# Nanobody side chains at the surface of an Hpt domain

The target is an Hpt domain-containing protein from Thiomicrospira.

Target sequence: MSQILDYDNLNMLKDVIGDDLKAILKSFNEITPQLIGQLAQAINQQNAPEVRHHAHTLKGSAANVGAIELPALCYELENMGQAGELKGAEAIFSQIQTSYANLASAVNDYINTEL

Starting nanobody, numbered sequentially along the chain: QVQLVESGGGLVQAGGSLRLSCAASGRIDSTHVMGWFRQAPGKERDIVAAISWGGDRTYYADSVKGRFTISRDNAKNTVYLQMNSLKPEDTAVYYCNARRILGFGLSGEQSWGQGTQVTVSS

Computed backbone of the complex, before any changes:
């Protein structure tokens, strides 16, 4: 349950930024599929600099909404991009896709029940 | 890039008070939330308190409500945690945190201080 989202983080944000949190979480779920698509494309093209860049961006935005699992996976992929060594990137990316699907569902549930 | 330096920790008897300070350097603006976290020995890091840029919205963990007060002084770019009625359970390393929230899309920036030890003796 808390394995996907840090609810203490979200509850703190709800109190501190109020209605802006709903917009931020909706934007996260709206934008992130496009970022994941860009990451997939960078991996398919073996473009290590773009893999690093998109993984870094996803890592940060996921951490800011309170994701627990996804930032660590993104960090692994970011490091592979930095090193220029993309062997195994598709396996990590598959885990990212699964983690985001679970995260998006949890974020949506939080929006609907708490905001 | 934001750098954070905590101060004000120390040893205090139960029932006593301490005031922690977190001096920020670099750009802090309306897209940021500032907060205090703590980590006791053998435990995970926990949120203690947070404050909006404007200072008008705050959050407190249940364990500290009524005893701790977060505040900020924008002229000094500093956030404070006034800790009253301290208990041995408050013993921890206290960390200041700055998180950029309203800059979504360019986000991913969190900054942490090195921490300041607070020890409450019984």
């Amino acid at each position: 349950m808390s394995q996907i989202l840090d609810y203490d983080n979200l509850n703190m944000l709800k109190d501190v930024i109020g209605d802006d949190l709903k917009a931020i979480l909706k934007s996260f779920n709206e934008i992130t599929p496009q970022l994941i698509g860009q990451l997939a494309q960078a991996i398919n093209q073996q473009n290590a600099p773009e893999v690093r860049h998109h993984a870094h961006t996803l890592k940060g935005s996921a951490a800011n909404v309170g994701a627990i699992e996804l930032p660590a996976l993104c960090y692994e992929l970011e490091n592979m991009g930095q090193a220029g060594e993309l062997k195994g990137a598709e396996a990590i990316f598959s885990q990212i896709q699964t983690s985001y699907a679970n995260l998006a569902s949890a974020v949506n549930d939080y929006i609907n029940t708490e905001l | 890039q934001v750098q954070l330096v905590e101060s004000g920790g120390g040893l205090v008897q139960a029932g006593g008070s301490l005031r922690l300070s977190c001096a920020a350097s670099g750009r802090i603006d309306s897209t940021h939330v500032m907060g205090w976290f703590r980590q006791a020995p053998g435990k995970e890091r926990d949120i203690v308190a947070a404050i909006s840029w404007g200072g008008d919205r705050t959050y407190y963990a249940d364990s500290v409500k009524g005893r701790f007060t977060i505040s900020r002084d924008n002229a000094k770019n500093t956030v404070y945690l006034q800790m009253n009625s301290l208990k041995p359970e408050d013993t921890a390393v206290y960390y200041c945190n700055a998180r950029r929230i309203l800059g979504f899309g360019l986000s991913g920036e969190q900054s942490w201080g090195q921490g300041t030890q607070v020890t409450v003796s019984s």

Nothing here is measured: every structure and every effect on binding is a model's prediction.

## The surfaces around target Met12, Ser27 and Asn64

With isoleucine in place of Tyr59 in CDR2 and threonine in place of Arg99 in CDR3, predicted binding falls sharply below that of the starting design, our first reference. Tyr59 lies against target Met12 and Asp15, while Arg99 hydrogen-bonds to target Asn9 and touches Asn64. The mutant cannot be placed reliably. Its shorter, branched side chains may not reach these partners, and the reference stands.

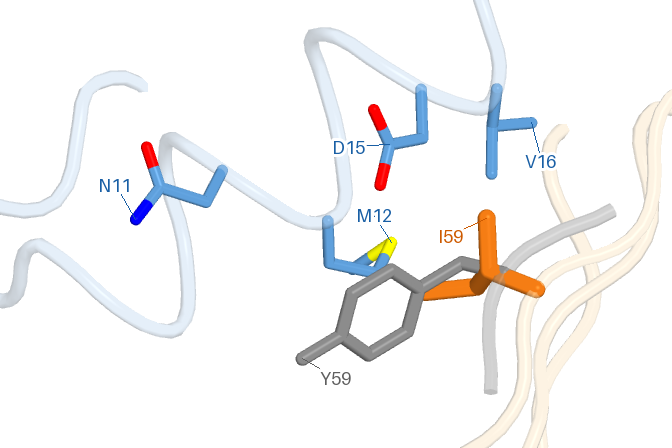
Isoleucine (orange) in place of Tyr59 (gray), with target Asn11, Met12, Asp15 and Val16 (blue). These views use one predicted model apiece and draw its polar contacts as dashes; the description keeps to bonds found in a majority of the models.

Mutant 2 has arginine in place of Phe104 and leucine in place of Gly105, both in CDR3, and its modelled engagement with the target intensifies. Arginine keeps phenylalanine's contact with target Ser27. Glycine has no stable partner, whereas leucine reaches target Ser27 and Ile31. Added hydrophobic packing is a plausible cause, and both changes enter the reference.

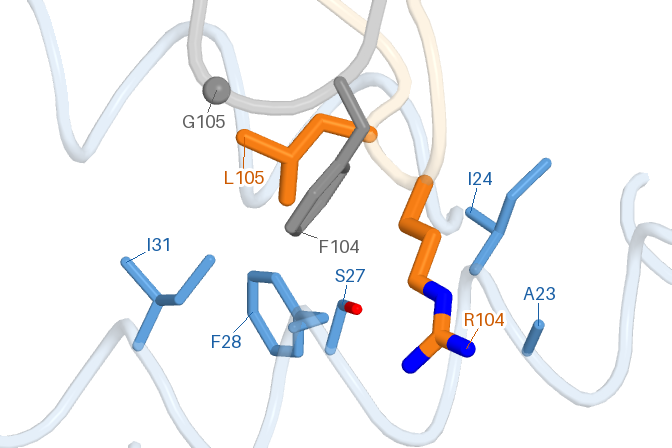
Arg104 and Leu105 near target Ala23, Ser27 and Ile31, with the earlier binder overlaid on the new pose.

Carrying methionine in place of Ile51 in CDR2, plus leucine in place of Arg99 and serine in place of Gly108 in CDR3, the binder forms a stronger predicted interaction than the reference. Position 51 grazes target Val16 either way. Leu99 rests on target Asn64, giving up arginine's hydrogen bonds to Asn9 and the Asn64 backbone. Ser108 trades glycine's backbone bond to Asn64 for contact with target Thr57, Gly60 and Ser61. Close fit may outweigh the lost bonds. All three changes are kept.

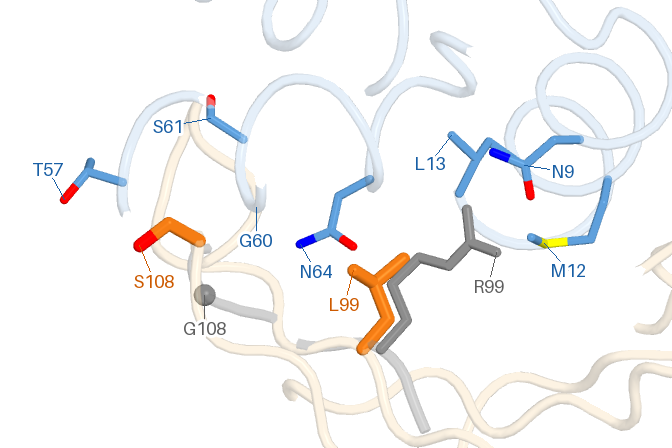
Leu99 and Ser108 with target Asn9, Thr57, Gly60, Ser61 and Asn64.

Mutant 4, with tyrosine in place of Arg104 and valine in place of Leu106 in CDR3, is a worse predicted binder than the reference. Arg104, now against target Ala23, gives way to a tyrosine that touches Ser27 and Ile31 and bonds to Ser27 through the backbone. Leu106 covers target Ile24 and Asn64, but valine meets only Ser61. Losing that packing may cost more than tyrosine adds.

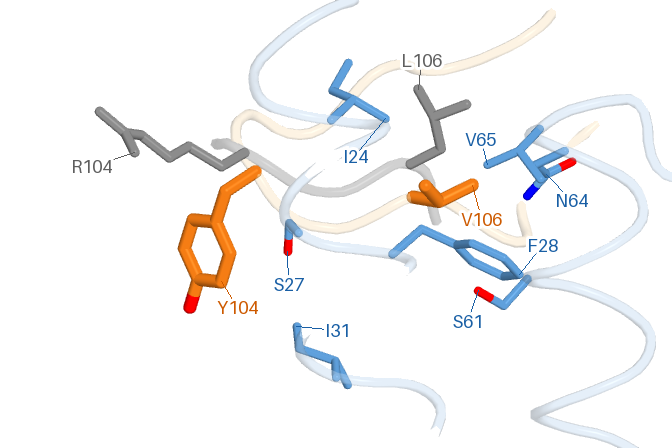
Tyr104 and Val106 with target Ile24, Ser27, Ile31, Ser61 and Asn64.

## The Val16 patch and the CDR3 loop

When isoleucine in place of Val33 in CDR1 and tryptophan in place of Arg57 in CDR2 are introduced, predicted binding is greatly weakened. Both original residues press on target Val16, and the mutant has no dependable pose. Extra bulk may crowd this patch, and tryptophan lacks arginine's flexible reach toward backbone oxygens.

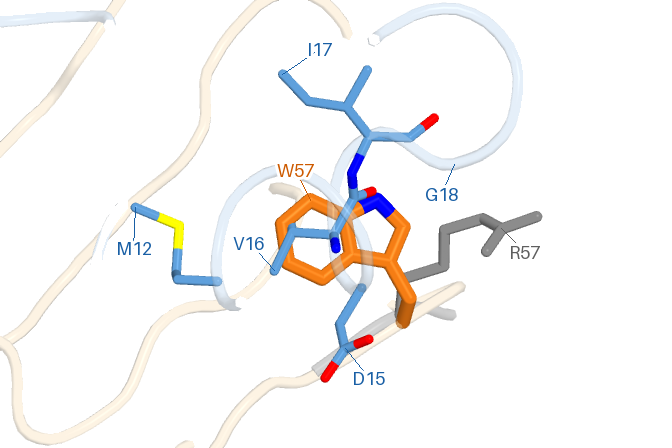
Trp57 near target Asp15, Val16 and Ile17, with the mutant overlaid on the earlier pose.

With isoleucine in place of Met51, glycine in place of Ser108 and aspartate in place of CDR3's Gln110, computed binding falls. Position 51 still just brushes target Val16. Glycine loses serine's contacts with target Thr57, Gly60 and Ser61, and aspartate loses glutamine's hydrogen bond to target Asn64. Either loss could matter; unlike an amide, charged aspartate cannot donate a side-chain hydrogen bond.

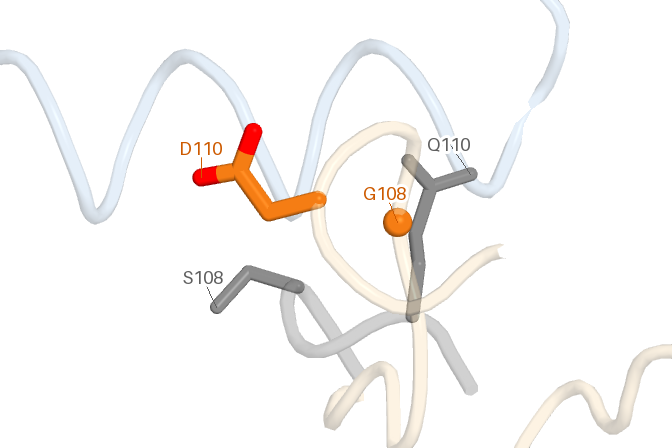
Gly108 and Asp110, with the earlier binder overlaid on the new pose and no target residue near enough to draw.

Mutant 7 has isoleucine in place of Ala50 in CDR2 and methionine in place of Leu99, and its modelled engagement fades steeply. Ala50 sits against target Met12 and Leu99 against target Asn64, but the mutant finds no convincing placement. Perhaps alanine occupies a space too tight for isoleucine, although methionine may share the blame.

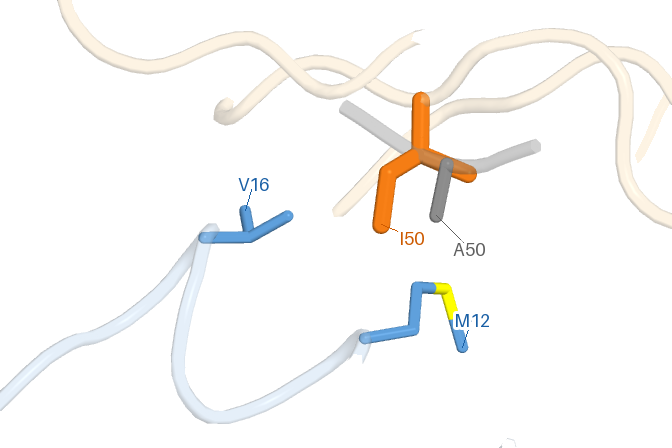
Isoleucine in place of Ala50, with target Met12 and Val16.

Carrying leucine in place of Arg104 and glutamine in place of Ser108, the binder forms a weaker predicted interaction than the reference. Arginine rests on target Ala23, while leucine only skims Ala23, Ile24 and Ser27. Glutamine keeps target Thr57 but loses Gly60 and Ser61, and binder Ile101 leaves target Ile17. A small residue probably lets position 108 lie closer to the helix.

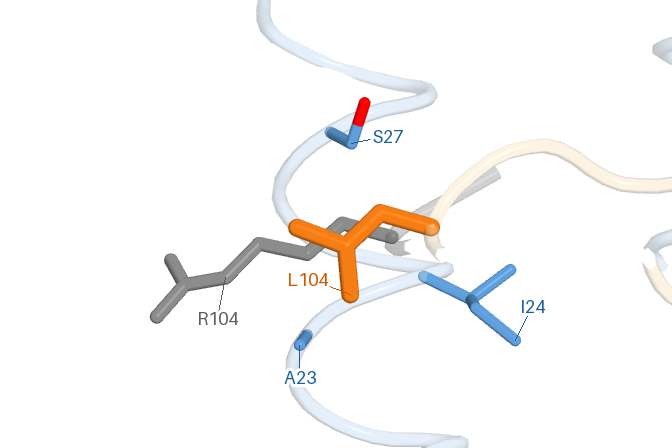
Leucine in place of Arg104, with target Ala23, Ile24 and Ser27.

## Polar contacts at target Asn64 and along CDR2

Mutant 9, with tyrosine in place of His32 in CDR1 and asparagine in place of Gln110, is a better predicted binder than the reference. Neither residue at 32 holds a lasting target contact, and both amides at 110 hydrogen-bond to target Asn64. The contacts do not explain the gain. Both changes are carried forward.

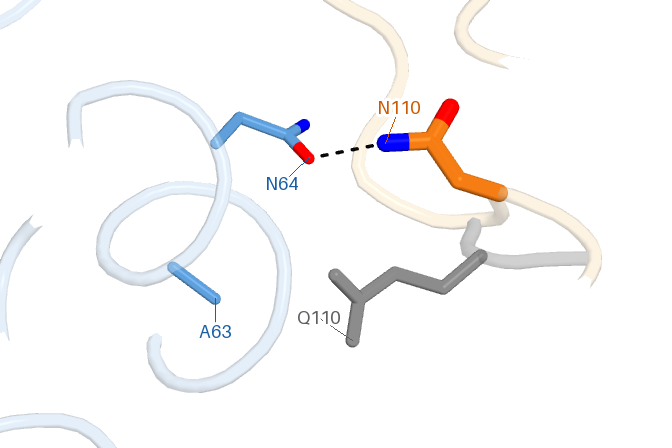
Asparagine in place of Gln110, with target Ala63 and Asn64.

When valine in place of Tyr59 and leucine in place of Asn110 are introduced, predicted binding is severely weakened. Tyr59 spans target Asn11, Met12 and Asp15, and Asn110 bonds to target Asn64. No trustworthy pose remains. Valine cannot cover the same area as a ring, and leucine's side chain cannot hydrogen-bond, so either may be responsible.

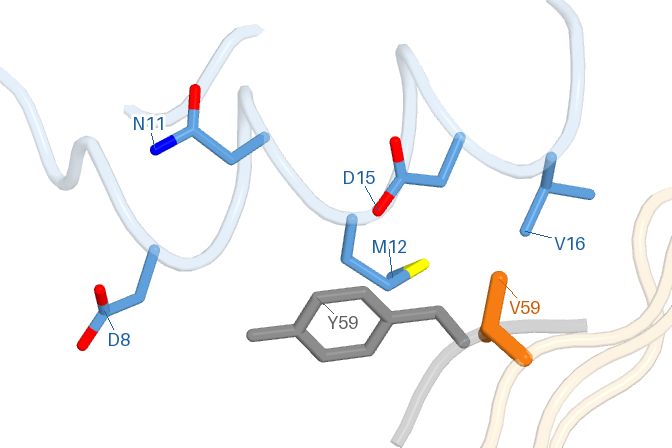
Valine in place of Tyr59, with target Asn11, Met12, Asp15 and Val16.

With serine in place of Arg57 and aspartate in place of Ile101 in CDR3, computed binding drops steeply. Arg57 lies on target Val16 and bonds to the backbone of target Ile17, a residue that Ile101 also touches. The mutant's position is unresolved. Serine is probably too short, and aspartate would bring a charge to a hydrophobic contact.

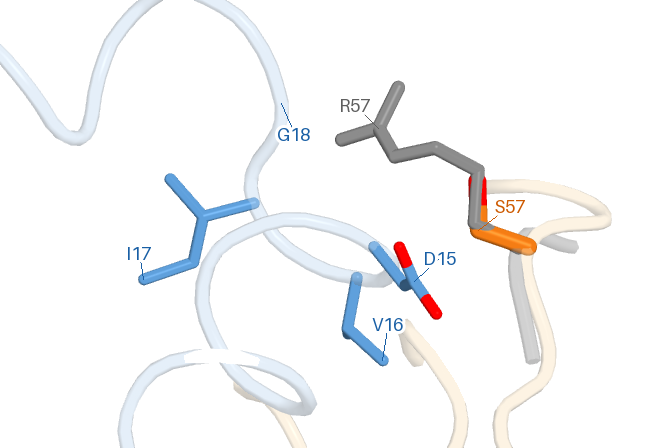
Ser57 near target Asp15, Val16 and Ile17, with the mutant overlaid on the earlier pose.

Mutant 12 has leucine in place of Ser52 in CDR2 and aspartate in place of Ser107 in CDR3, and its modelled engagement intensifies. Position 52 still only grazes target Val16, and position 107 keeps its backbone hydrogen bond to target Asn64. These unchanged contacts leave the improvement unexplained. The mutant becomes the reference.

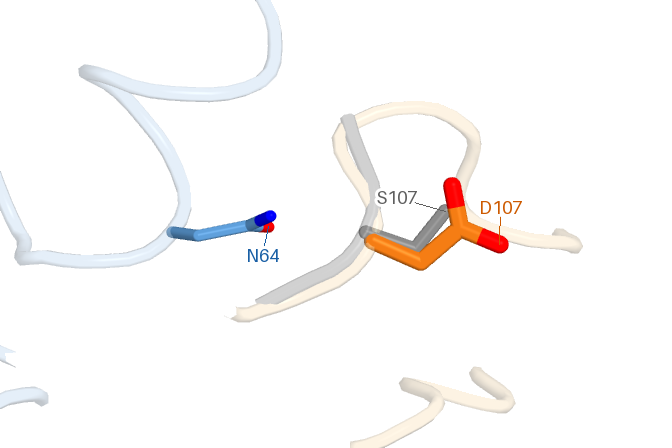
Aspartate in place of Ser107, with target Asn64.

## CDR3 between target Ile24 and Asn64

Carrying leucine in place of Arg104 and phenylalanine in place of Leu105, the binder forms a much weaker predicted interaction than the reference. Arg104's light touch on target Ala23, Ile24 and Ser27 disappears, and position 105 moves from target Ile31 to Ile24, Phe28 and Ser61. Binder Ile101 shifts from target Ile17 to Ile24, Leu106 takes up target Ile31, and Ser108 bonds to Asn64. Meanwhile, framework Ile47 leaves target Asp8, and Arg57 loses its Ile17 bond. The ring may be pushing the binder out of register.

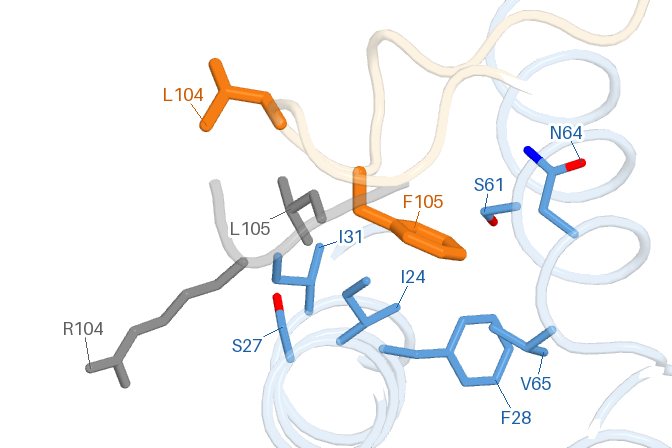
Leu104 and Phe105 with target Ile24, Ser27, Phe28, Ile31 and Ser61.

Mutant 14, with lysine in place of Ala50 and phenylalanine in place of Leu106, is a far worse predicted binder than the reference. Lysine still meets target Met12. Phenylalanine keeps target Ile24 and Asn64 and adds Leu13, Ile17 and Val65. Yet the binder's Ile47 loses target Asp8, Tyr59 loses Asn11, and Arg57 loses its Ile17 bond. Bulk at either site, or a charge beside methionine, may unseat these neighbours.

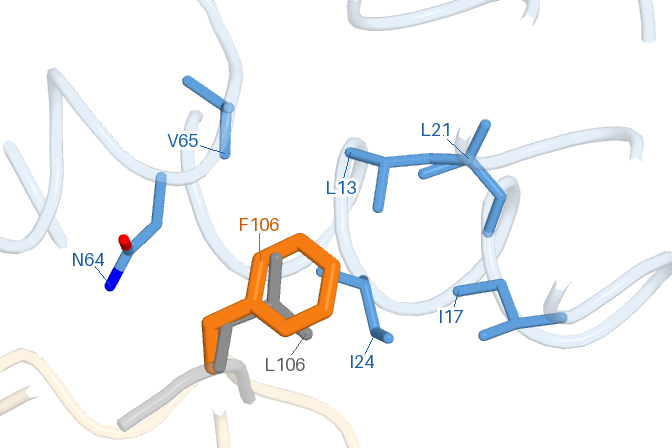
Phenylalanine in place of Leu106, with target Leu13, Ile17, Ile24, Asn64 and Val65.

When phenylalanine in place of Asp107 and leucine in place of Asn110 are introduced, predicted binding is greatly weakened. Both positions lose their hydrogen bonds to target Asn64, although binder Leu106 gains one through its backbone. Ser108 slips off target Gly60 and Ser61, and Arg57's bond to target Ile17 breaks. This stretch of the loop appears to need polar residues.

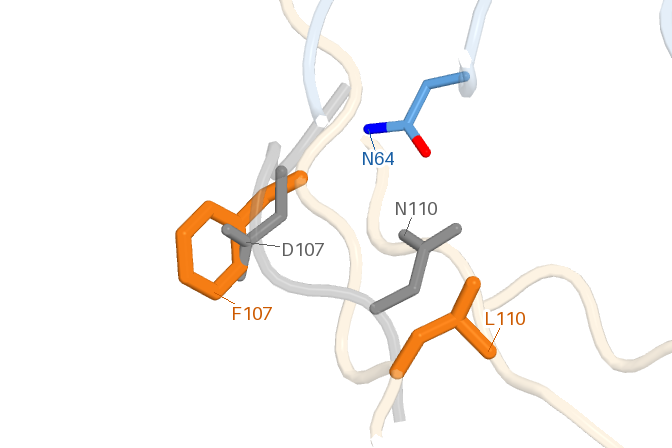
Phe107 and Leu110 with target Asn64.

With proline in place of Tyr59, tyrosine in place of Leu99 and phenylalanine in place of Leu106, computed binding falls. Proline keeps target Met12 and Asp15 but exchanges Asn11 for Val16. Tyr99 stays on target Asn64, and Phe106 again adds target Leu13, Ile17 and Val65. Binder Ala50 leaves Met12, while Arg57 abandons Val16 and bonds to the Asp15 backbone. Broader CDR3 packing seemingly fails to repay the disturbance in CDR2.

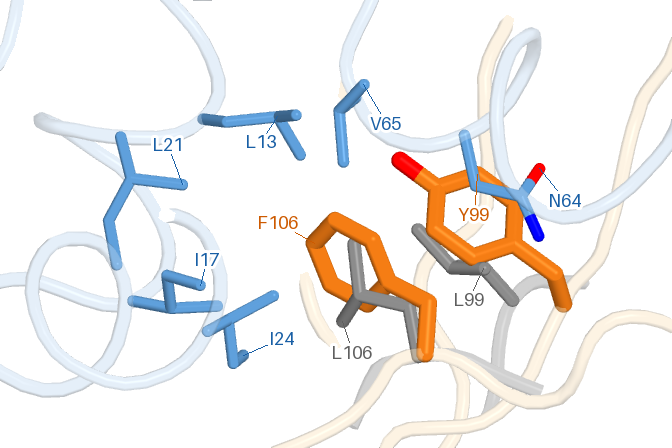
Tyr99 and Phe106 with target Leu13, Ile17, Ile24, Asn64 and Val65.

Mutant 17 has leucine in place of Met51 and valine in place of Leu99, and its modelled engagement remains about steady. Position 51 still brushes target Val16, valine rests on target Asn64 as leucine does, and binder Val33 gains contact with target Ile17. Both sites seem to tolerate these conservative changes, and the reference stays.

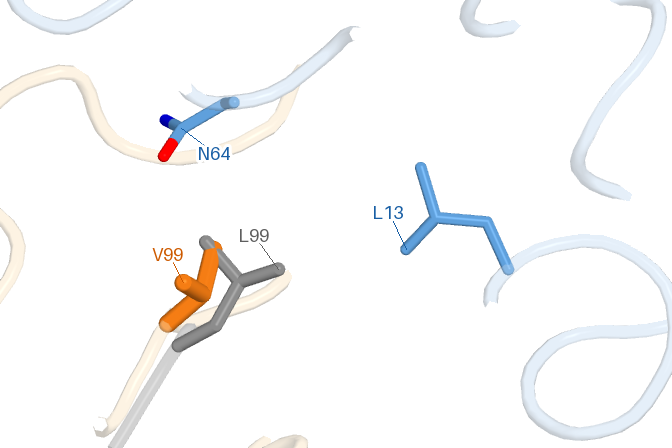
Valine in place of Leu99, with target Leu13 and Asn64.

## The interface as a whole

The best design is mutant 12, which is predicted to bind far better than the start and has a confidently modelled interface. It carries Tyr32, Met51, Leu52, Leu99, Arg104, Leu105, Asp107, Ser108 and Asn110.

Final sequence: QVQLVESGGGLVQAGGSLRLSCAASGRIDSTYVMGWFRQAPGKERDIVAAMLWGGDRTYYADSVKGRFTISRDNAKNTVYLQMNSLKPEDTAVYYCNALRILGRLLDSENSWGQGTQVTVSS

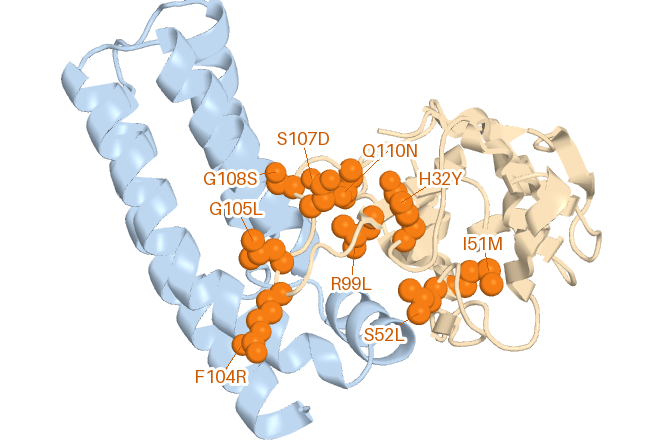
The final complex, with the target pale blue, the binder pale orange and side chains that differ from the start as orange spheres.

Because every mutant combines changes, preferences at single positions are inferences. Around target Met12, Val16 and Ile17, the predictions favor the binder's original residues: small Ala50, aromatic Tyr59, aliphatic Val33, Ile47 and Ile101, and Arg57 reaching the target backbone. In CDR3 they favor leucines at 105 and 106 against target Ile31 and Ile24, with arginine at 104, although its light contacts do not show why.

Around target Asn64, they favor leucine or valine at binder position 99, aspartate at 107 with its backbone bond, and an amide at 110. Small Ser108 fits against target Thr57, Gly60 and Ser61, and Glu109 hydrogen-bonds to target His56. Framework Asp46 remains near the like charge of target Asp6, a possible repulsion that no mutant tests.

The predictions argue against enlarging binder position 50, replacing Arg57 or Tyr59, putting rings at 105 or 106, and making 107 or 110 hydrophobic. Extra contacts in one loop are not expected to help when they come at the expense of those elsewhere.